A helical minibinder against a type VI secretion system protein

A glutamate, flanked on its strand by a tryptophan and a leucine, marked the binding site on this type VI secretion system protein from Rhodospirillales.

Target sequence: MPLRRSYAALALALLLGACADKPAAWLNTVSFDVALAANDSTPVAIDVVSIRDKALVGQLLTLSAADWFAKREQYRRDHPSTLDIASWELVPGQKLKAQLPSDREAAWAILVYANYAASGPHRLRVPDTRTLSLTVGDKDVELAP

Starting binder, 67 residues: SVEEDSQQFLRDYKEAVRGMTDLKDIAKKFFQMLADFNAYLIARIGQEAAAPVVRDLTRWLVENVLN

In silico complex, binder last:
């Protein structure tokens, strides 16, 4: 019965999607190591954005850091309960270890935006980890070992 | 207060660069000192409140030293 096979395949796809479609991103601490020459030796604004609305993940992954920082206040107003934004102004040469505010719910994704003057997306998707180390390099932010 | 601490930071900076003539070294000294001050501010008032102070001090450098 080809119709029954179609329902079974659709049902299995829905079940697999439901099991795979839950928030699993957790981040508790971030360490920053800021290069002496970072951003032409000027401070870098960095946002760590935890996304608790699945529909926003794809949208935010299309934004450069410049776009994000230009639009950030509107996103905050539009999504007050589903975006958590932790913000730093980091200084060349700074080394800092920070605790994120109470993180009692998993996120769908966690992104880092670094507001470099140089062109480029300056965006990272945080891997599945509770502790994150970032190198804030001369021209871009990178995951550190 | 944060305002008093920021004015002290600027006084200390002006003294630290007294006699320096290379603009790159003068600016570098500012950010060396600002990194320590930022760490102090973050510990005292948190990163959210520290960020605008750091931005304002950086603007001061641009307006009063680099231009």
């Amino acid at each position: 019965m080809p119709l029954r096979r179609s329902y079974a395949a659709l049902a299995l796809a829905l079940l697999l999607g439901a099991c795979a479609d839950k928030p699993a991103a957790w981040l508790n601490t971030v360490s920053f190591d800021v290069a002496l020459a970072a951003n032409d030796s000027t401070p870098v604004a960095i946002d760590v954005v935890s996304i608790r609305d699945k529909a926003l993940v794809g949208q935010l992954l299309t934004l450069s850091a410049a776009d994000w920082f230009a639009k950030r206040e509107q996103y905050r107003r539009d999504h007050p309960s589903t975006l958590d934004i932790a913000s730093w102004e980091l200084v060349p040469g700074q080394k800092l270890k920070a605790q994120l505010p109470s993180d009692r719910e998993a996120a769908w994704a966690i992104l880092v935006y670094a507001n470099y003057a140089a062109s480029g997306p300056h965006r990272l998707r945080v891997p599945d980890t509770r502790t994150l180390s970032l190198t804030v390099g001369d021209k871009d932010v990178e995951l550190a070992p | 207060s944060v305002e008093e601490d920021s004015q002290q930071f600027l006084r200390d900076y002006k003294e630290a660069v007294r006699g320096m003539t290379d603009l790159k070294d003068i600016a570098k000294k500012f950010f060396q000192m600002l990194a320590d001050f930022n760490a102090y501010l973050i510990a005292r008032i948190g990163q959210e409140a520290a960020a605008p102070v750091v931005r304002d001090l950086t603007r001061w450098l641009v307006e009063n030293v680099l231009n």

All structures were predicted, and every verdict on binding was computed from them rather than measured.

On the binder's second helix, F31, L34 and A35 gathered around target V91, I42 met target L96, and N38 hydrogen-bonded to the target's Q94 and E89 backbone. On the third, Q47, V54 and T58 rested on target W88, E89 and P43 respectively, and R55 formed a salt bridge with target E89. Each mutant was made from the best binder so far, the incumbent.

1. With A to V at position 35, N to W at position 38 and E to Y at position 48, predicted binding was greatly diminished. The mutant could not be placed reliably on the target. Tryptophan probably could not reproduce the hydrogen bonds of binder N38, though no single mutation could be blamed.

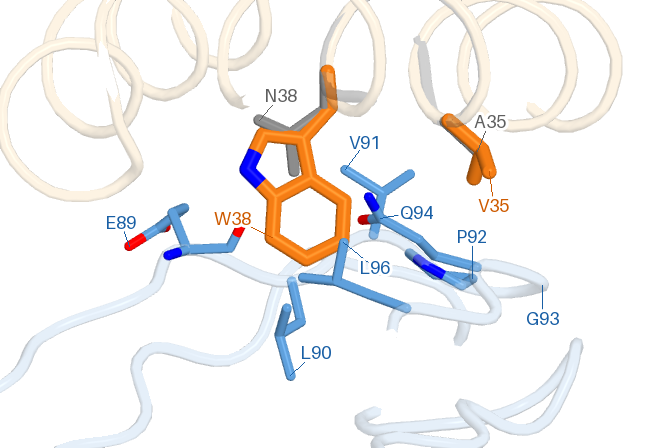
N to W at position 38 and A to V at position 35, laid onto the incumbent's pose, with old side chains gray, new ones orange and target E89, L90, V91, P92, G93, Q94 and L96 blue. Only one of the repeated predictions is pictured each time, with dashes for its possible hydrogen bonds; some don't hold up in repeat predictions, and the text doesn't count them.

2. Against the incumbent, A to H at position 35 was predicted to make a poorer binder. Alanine had nestled against target V91 and Q94, whereas the mutant found no convincing fit, perhaps because a polar ring suited that spot badly.

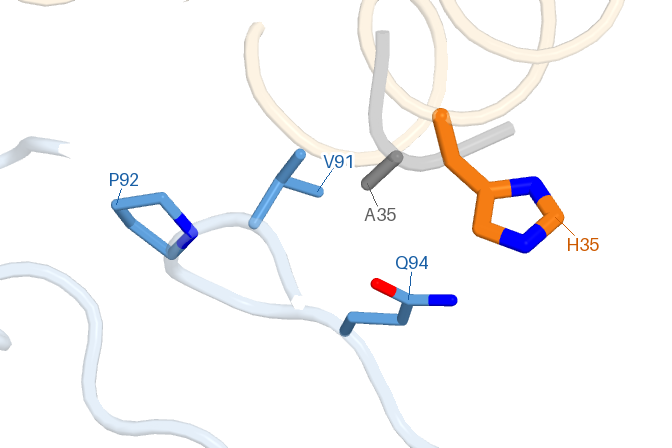
A to H at position 35, near target V91, P92 and Q94.

3. The computed verdict on E to D at position 48 was, in short, far better. Glutamate had only grazed target S87; aspartate hydrogen-bonded to its backbone, and the backbone of binder A35 gained a bond to target Q94. The shorter side chain presumably positioned the same charge more favorably. This mutant became the incumbent.

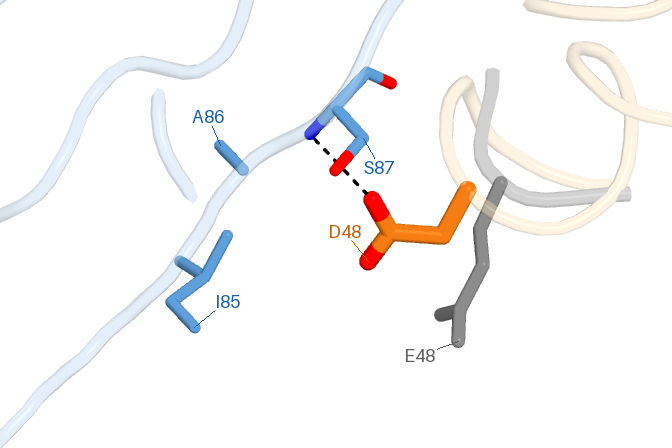
E to D at position 48, near target I85, A86 and S87.

4. The mutant combining I to M at position 42, Q to M at position 47 and V to Y at position 54 looked, in prediction, like a long step backward. The original residues had together covered target L96, S87, W88 and E89, and no dependable complex emerged without them. Tyrosine may have crowded the strand, but it was not tested alone.

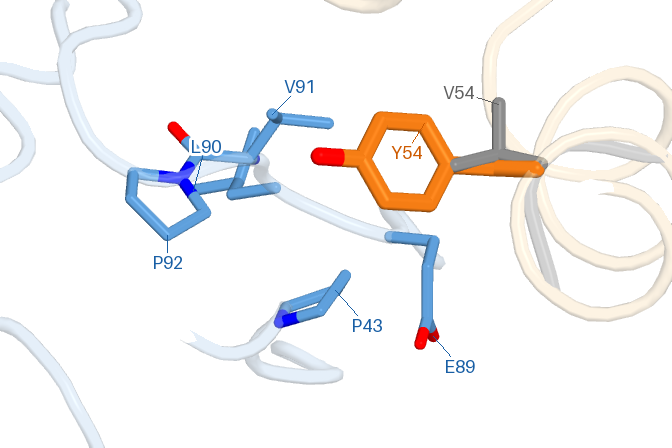
V to Y at position 54, laid onto the incumbent's pose beside target P43, E89, L90, V91 and P92.

5. The effect of A to K at position 27 was to improve predicted binding, and the mutation was kept. Neither residue held a steady target contact from this second-helix position. Binder A51 newly settled against target W88, but the link to the lysine was unclear.

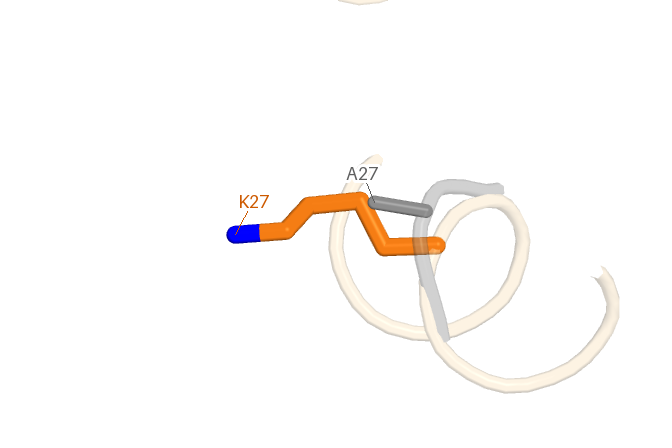
A to K at position 27, with no target residue close enough to draw.

6. In the presence of D to E at position 25 and I to K at position 26, modelled binding appeared enhanced, and both were carried forward. Neither second-helix position engaged the target steadily before or after, so contacts did not explain the gain.

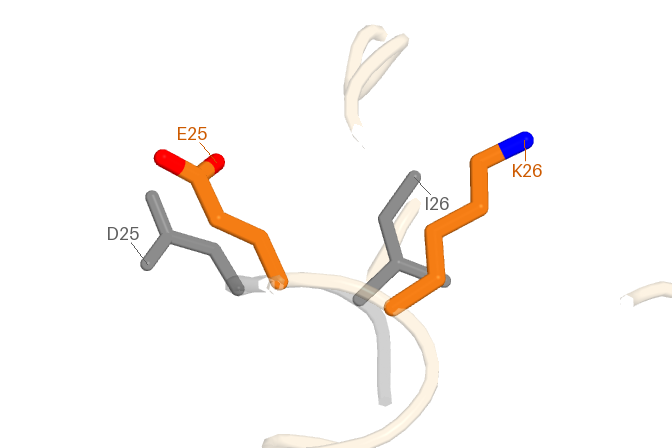
D to E at position 25 and I to K at position 26, with no target residue in drawing range.

7. A to L at position 35 was predicted to leave a far poorer binder than the incumbent. Alanine had touched target V91 and Q94 while its backbone bonded to the latter. Leucine yielded no trustworthy arrangement, suggesting that its shape did not fit this version of the interface.

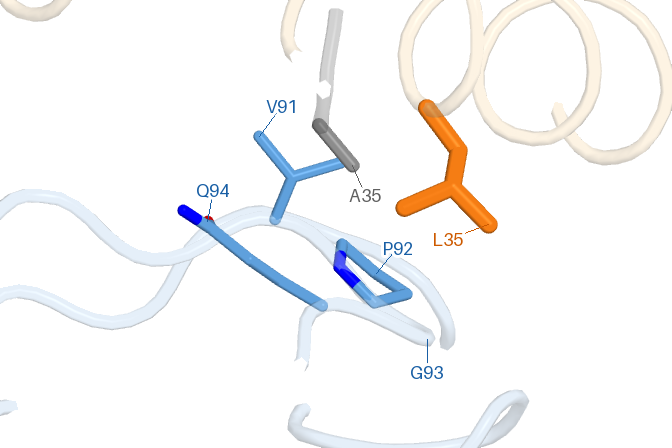
A to L at position 35, near target V91, P92, G93 and Q94.

8. For N to S at position 38, the prediction was simply much worse. Serine kept a hydrogen bond to target Q94 but lost the packing there and the bond to the target's E89 backbone; binder A35 also lost its backbone bond. Serine was probably too short to span both partners.

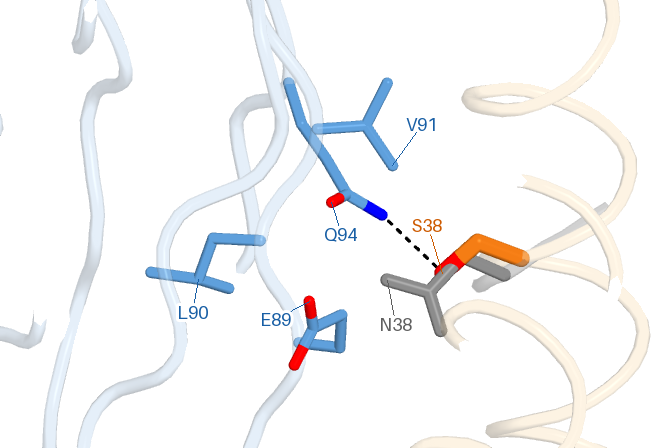
N to S at position 38, near target E89, L90, V91 and Q94.

9. The mutant with R to Y at position 55 looked like a major setback in the model. Tyrosine still lay against target E89 but, being uncharged, could not continue the salt bridge.

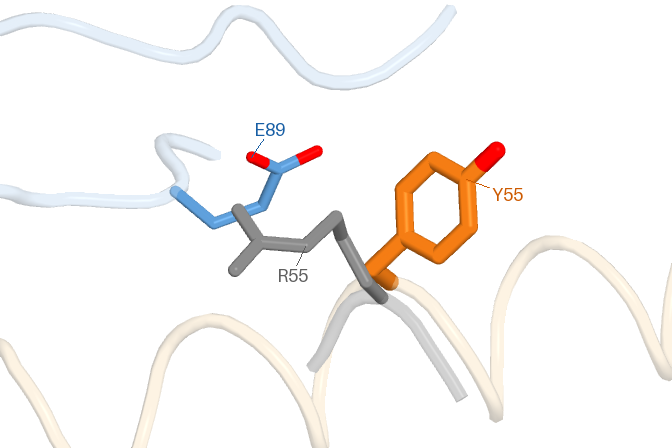
R to Y at position 55, beside target E89.

10. What R to A at position 55 did to predicted binding was reduce it sharply. No reliable binding mode remained, plausibly because a methyl group offered target E89 neither arginine's charge nor its reach.

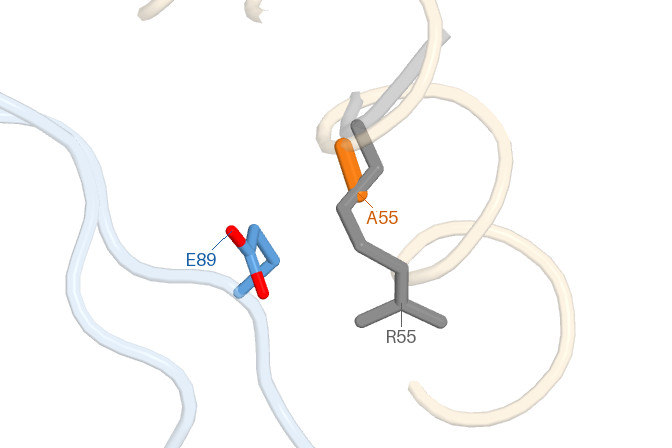
R to A at position 55, beside target E89.

11. With F to M at position 31, N to H at position 38 and D to L at position 48, computed binding appeared severely diminished. Phenylalanine had covered target P43, V91 and P92, and the other two residues had bonded to the target backbone at E89 and S87. The mutant's placement was uncertain, and the three effects could not be separated.

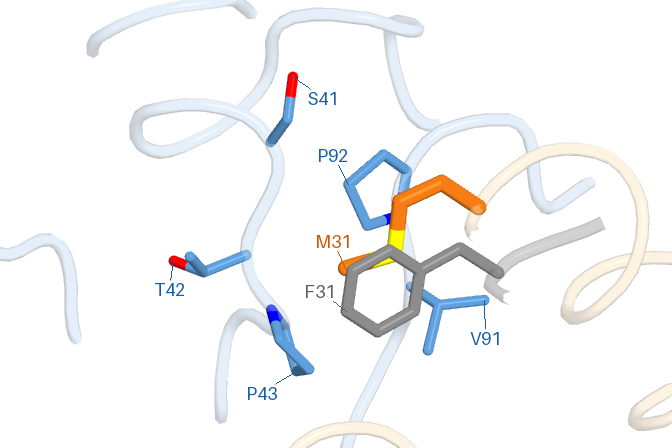
F to M at position 31, near target S41, T42, P43, V91 and P92.

12. Against the incumbent, R to M at position 55 was predicted to give a much poorer binder. Methionine preserved packing against target E89 without the salt bridge, while binder A35 left target V91 and binder D48 lost its bond to target S87. A long side chain apparently did not suffice without positive charge.

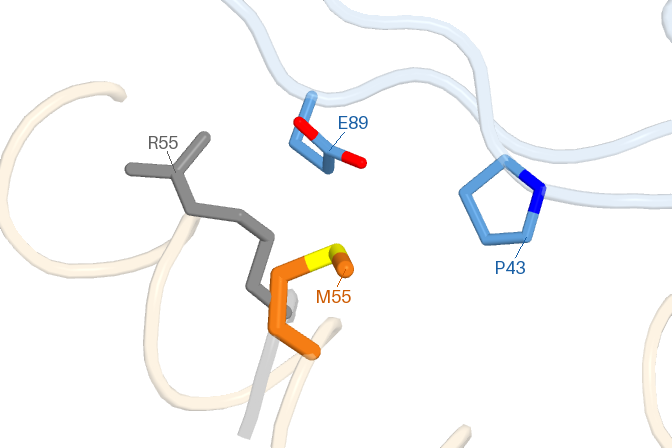
R to M at position 55, near target P43 and E89.

13. In a word, the predicted effect of A to I at position 51 with T to V at position 58 was neutral, and the incumbent stayed. Isoleucine added target S87 to alanine's contacts with W88 and E89, and valine met target P43 as threonine had. Losses between binder A35 and target V91, and between binder D48 and target S87, may have offset the extra packing.

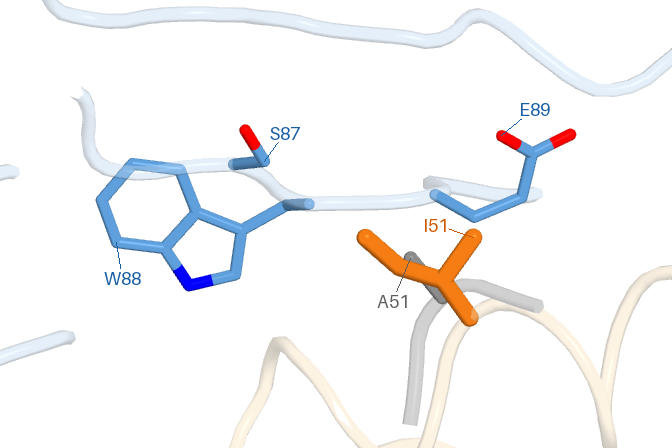
A to I at position 51, near target S87, W88 and E89.

14. The mutant carrying F to L at position 31, A to N at position 39 and Q to P at position 47 looked like an improvement in prediction and became the incumbent. Leucine kept target V91 and P92 and exchanged P43 for S41. Where alanine had merely brushed target Q94, asparagine packed against it and hydrogen-bonded to both it and the target's K95 backbone. Proline retained target W88 but not S87. Binder N38 and V54 gained packing on target V91 and P43 respectively, while binder A35 and D48 lost their hydrogen bonds. The new asparagine bonds plausibly helped, but credit belonged to the set.

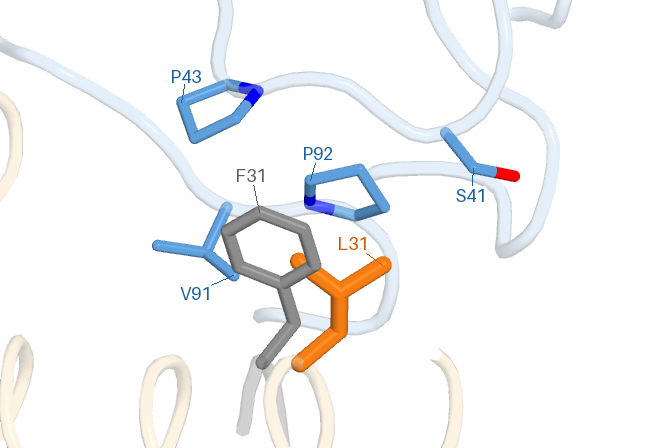
F to L at position 31, near target S41, P43, V91 and P92.

15. A to I at position 35 did essentially nothing to predicted binding and was not kept. Isoleucine reached target G93 as well as V91 and Q94. Binder D48 regained its bond and A51 its packing on target E89, but binder N38 and N39 lost some packing. Since leucine had fared badly here, either side-chain shape mattered or the altered interface had become more accommodating.

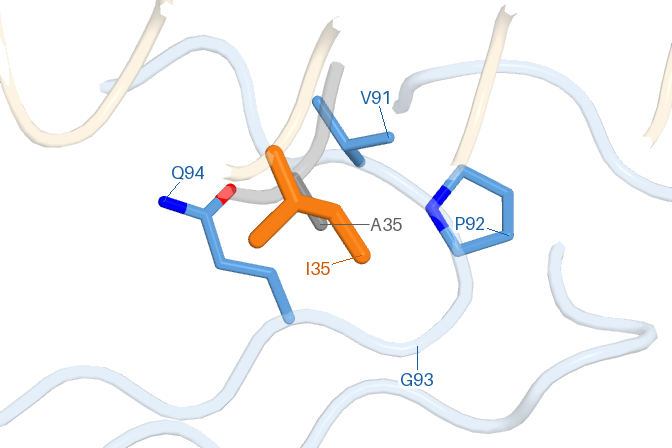
A to I at position 35, near target V91, P92, G93 and Q94.

16. In the presence of R to K at position 55, modelled binding appeared about unchanged, and arginine stayed. Lysine lay against target E89 without a salt bridge. Its positive charge may still have attracted the glutamate, which would explain its advantage over the uncharged replacements, although those were tested in an earlier incumbent.

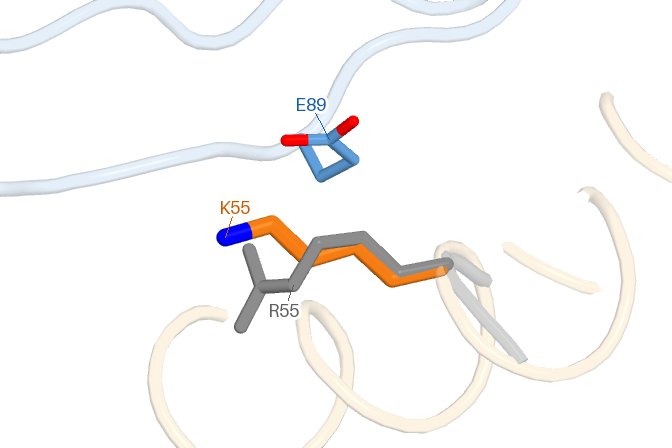
R to K at position 55, beside target E89.

17. A to V at position 51 was predicted to leave the binder level with the incumbent, which was retained. Alanine had scarcely reached target E89, whereas valine pressed against both W88 and E89. In possible compensation, binder N38 and V54 lost contact with target V91 and P43, and binder R55 approached the like-charged target R72.

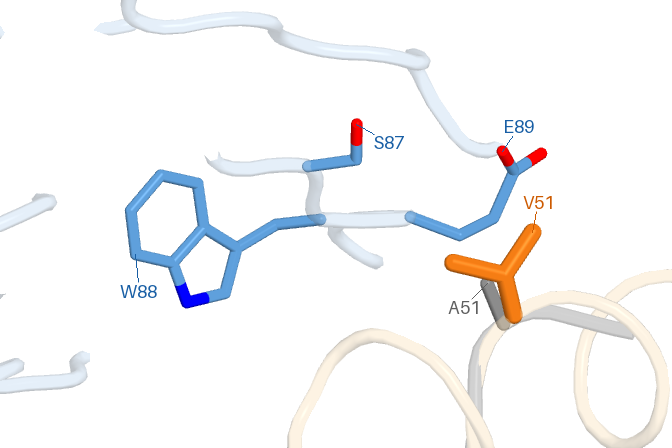
A to V at position 51, near target S87, W88 and E89.

18. For N to M at position 38, the computed verdict was worse. Methionine only skimmed target V91 and Q94 and made neither of asparagine's hydrogen bonds, and binder R55 lost its packing against target E89. The position seemed to need a polar amide.

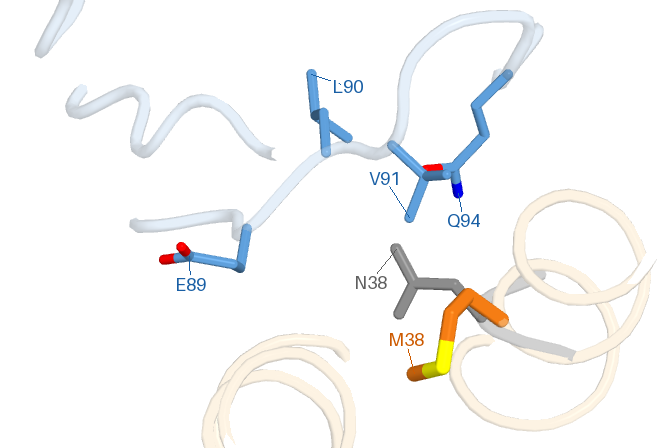
N to M at position 38, near target E89, L90, V91 and Q94.

The best design overall was mutant 14, predicted to bind far better than the start, with a confidently modelled interface. It had acquired E25, K26, K27, L31, N39, P47 and D48.

Final sequence: SVEEDSQQFLRDYKEAVRGMTDLKEKKKKFLQMLADFNNYLIARIGPDAAAPVVRDLTRWLVENVLN

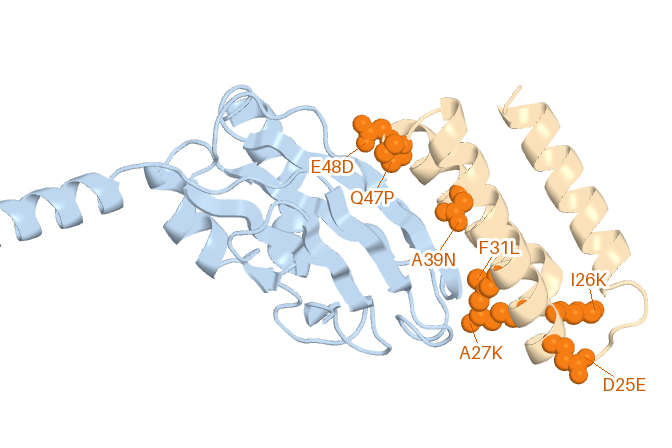
The whole final complex, with the target pale blue, the binder pale orange and side chains that differ from the start as orange spheres.

The predictions favored a binder that met the target's backbone with short polar side chains. Asparagine at binder position 38 linked the target's E89 backbone to Q94, and asparagine at 39, adopted within a group, reached the target's K95 backbone. Aspartate was preferred to glutamate at binder position 48, although its bond to target S87 did not persist. Binder position 55 called for a positive charge, arginine or lysine, opposite target E89.

Around this polar core, binder L31, L34 and A35 covered target V91, I42 met target L96, P47 met target W88, and V54 and T58 rested on target P43. Binder K27 was favored and, in the final model, bonded to the backbone of target D40 and S41; the binder pair E25 and K26 helped for no evident reason. Extra bulk at binder position 51 brought no net gain, and alanine remained the safest choice at 35, where isoleucine was tolerated but histidine and leucine were not. Above all, the predictions argued against replacing binder N38 or removing the charge at position 55.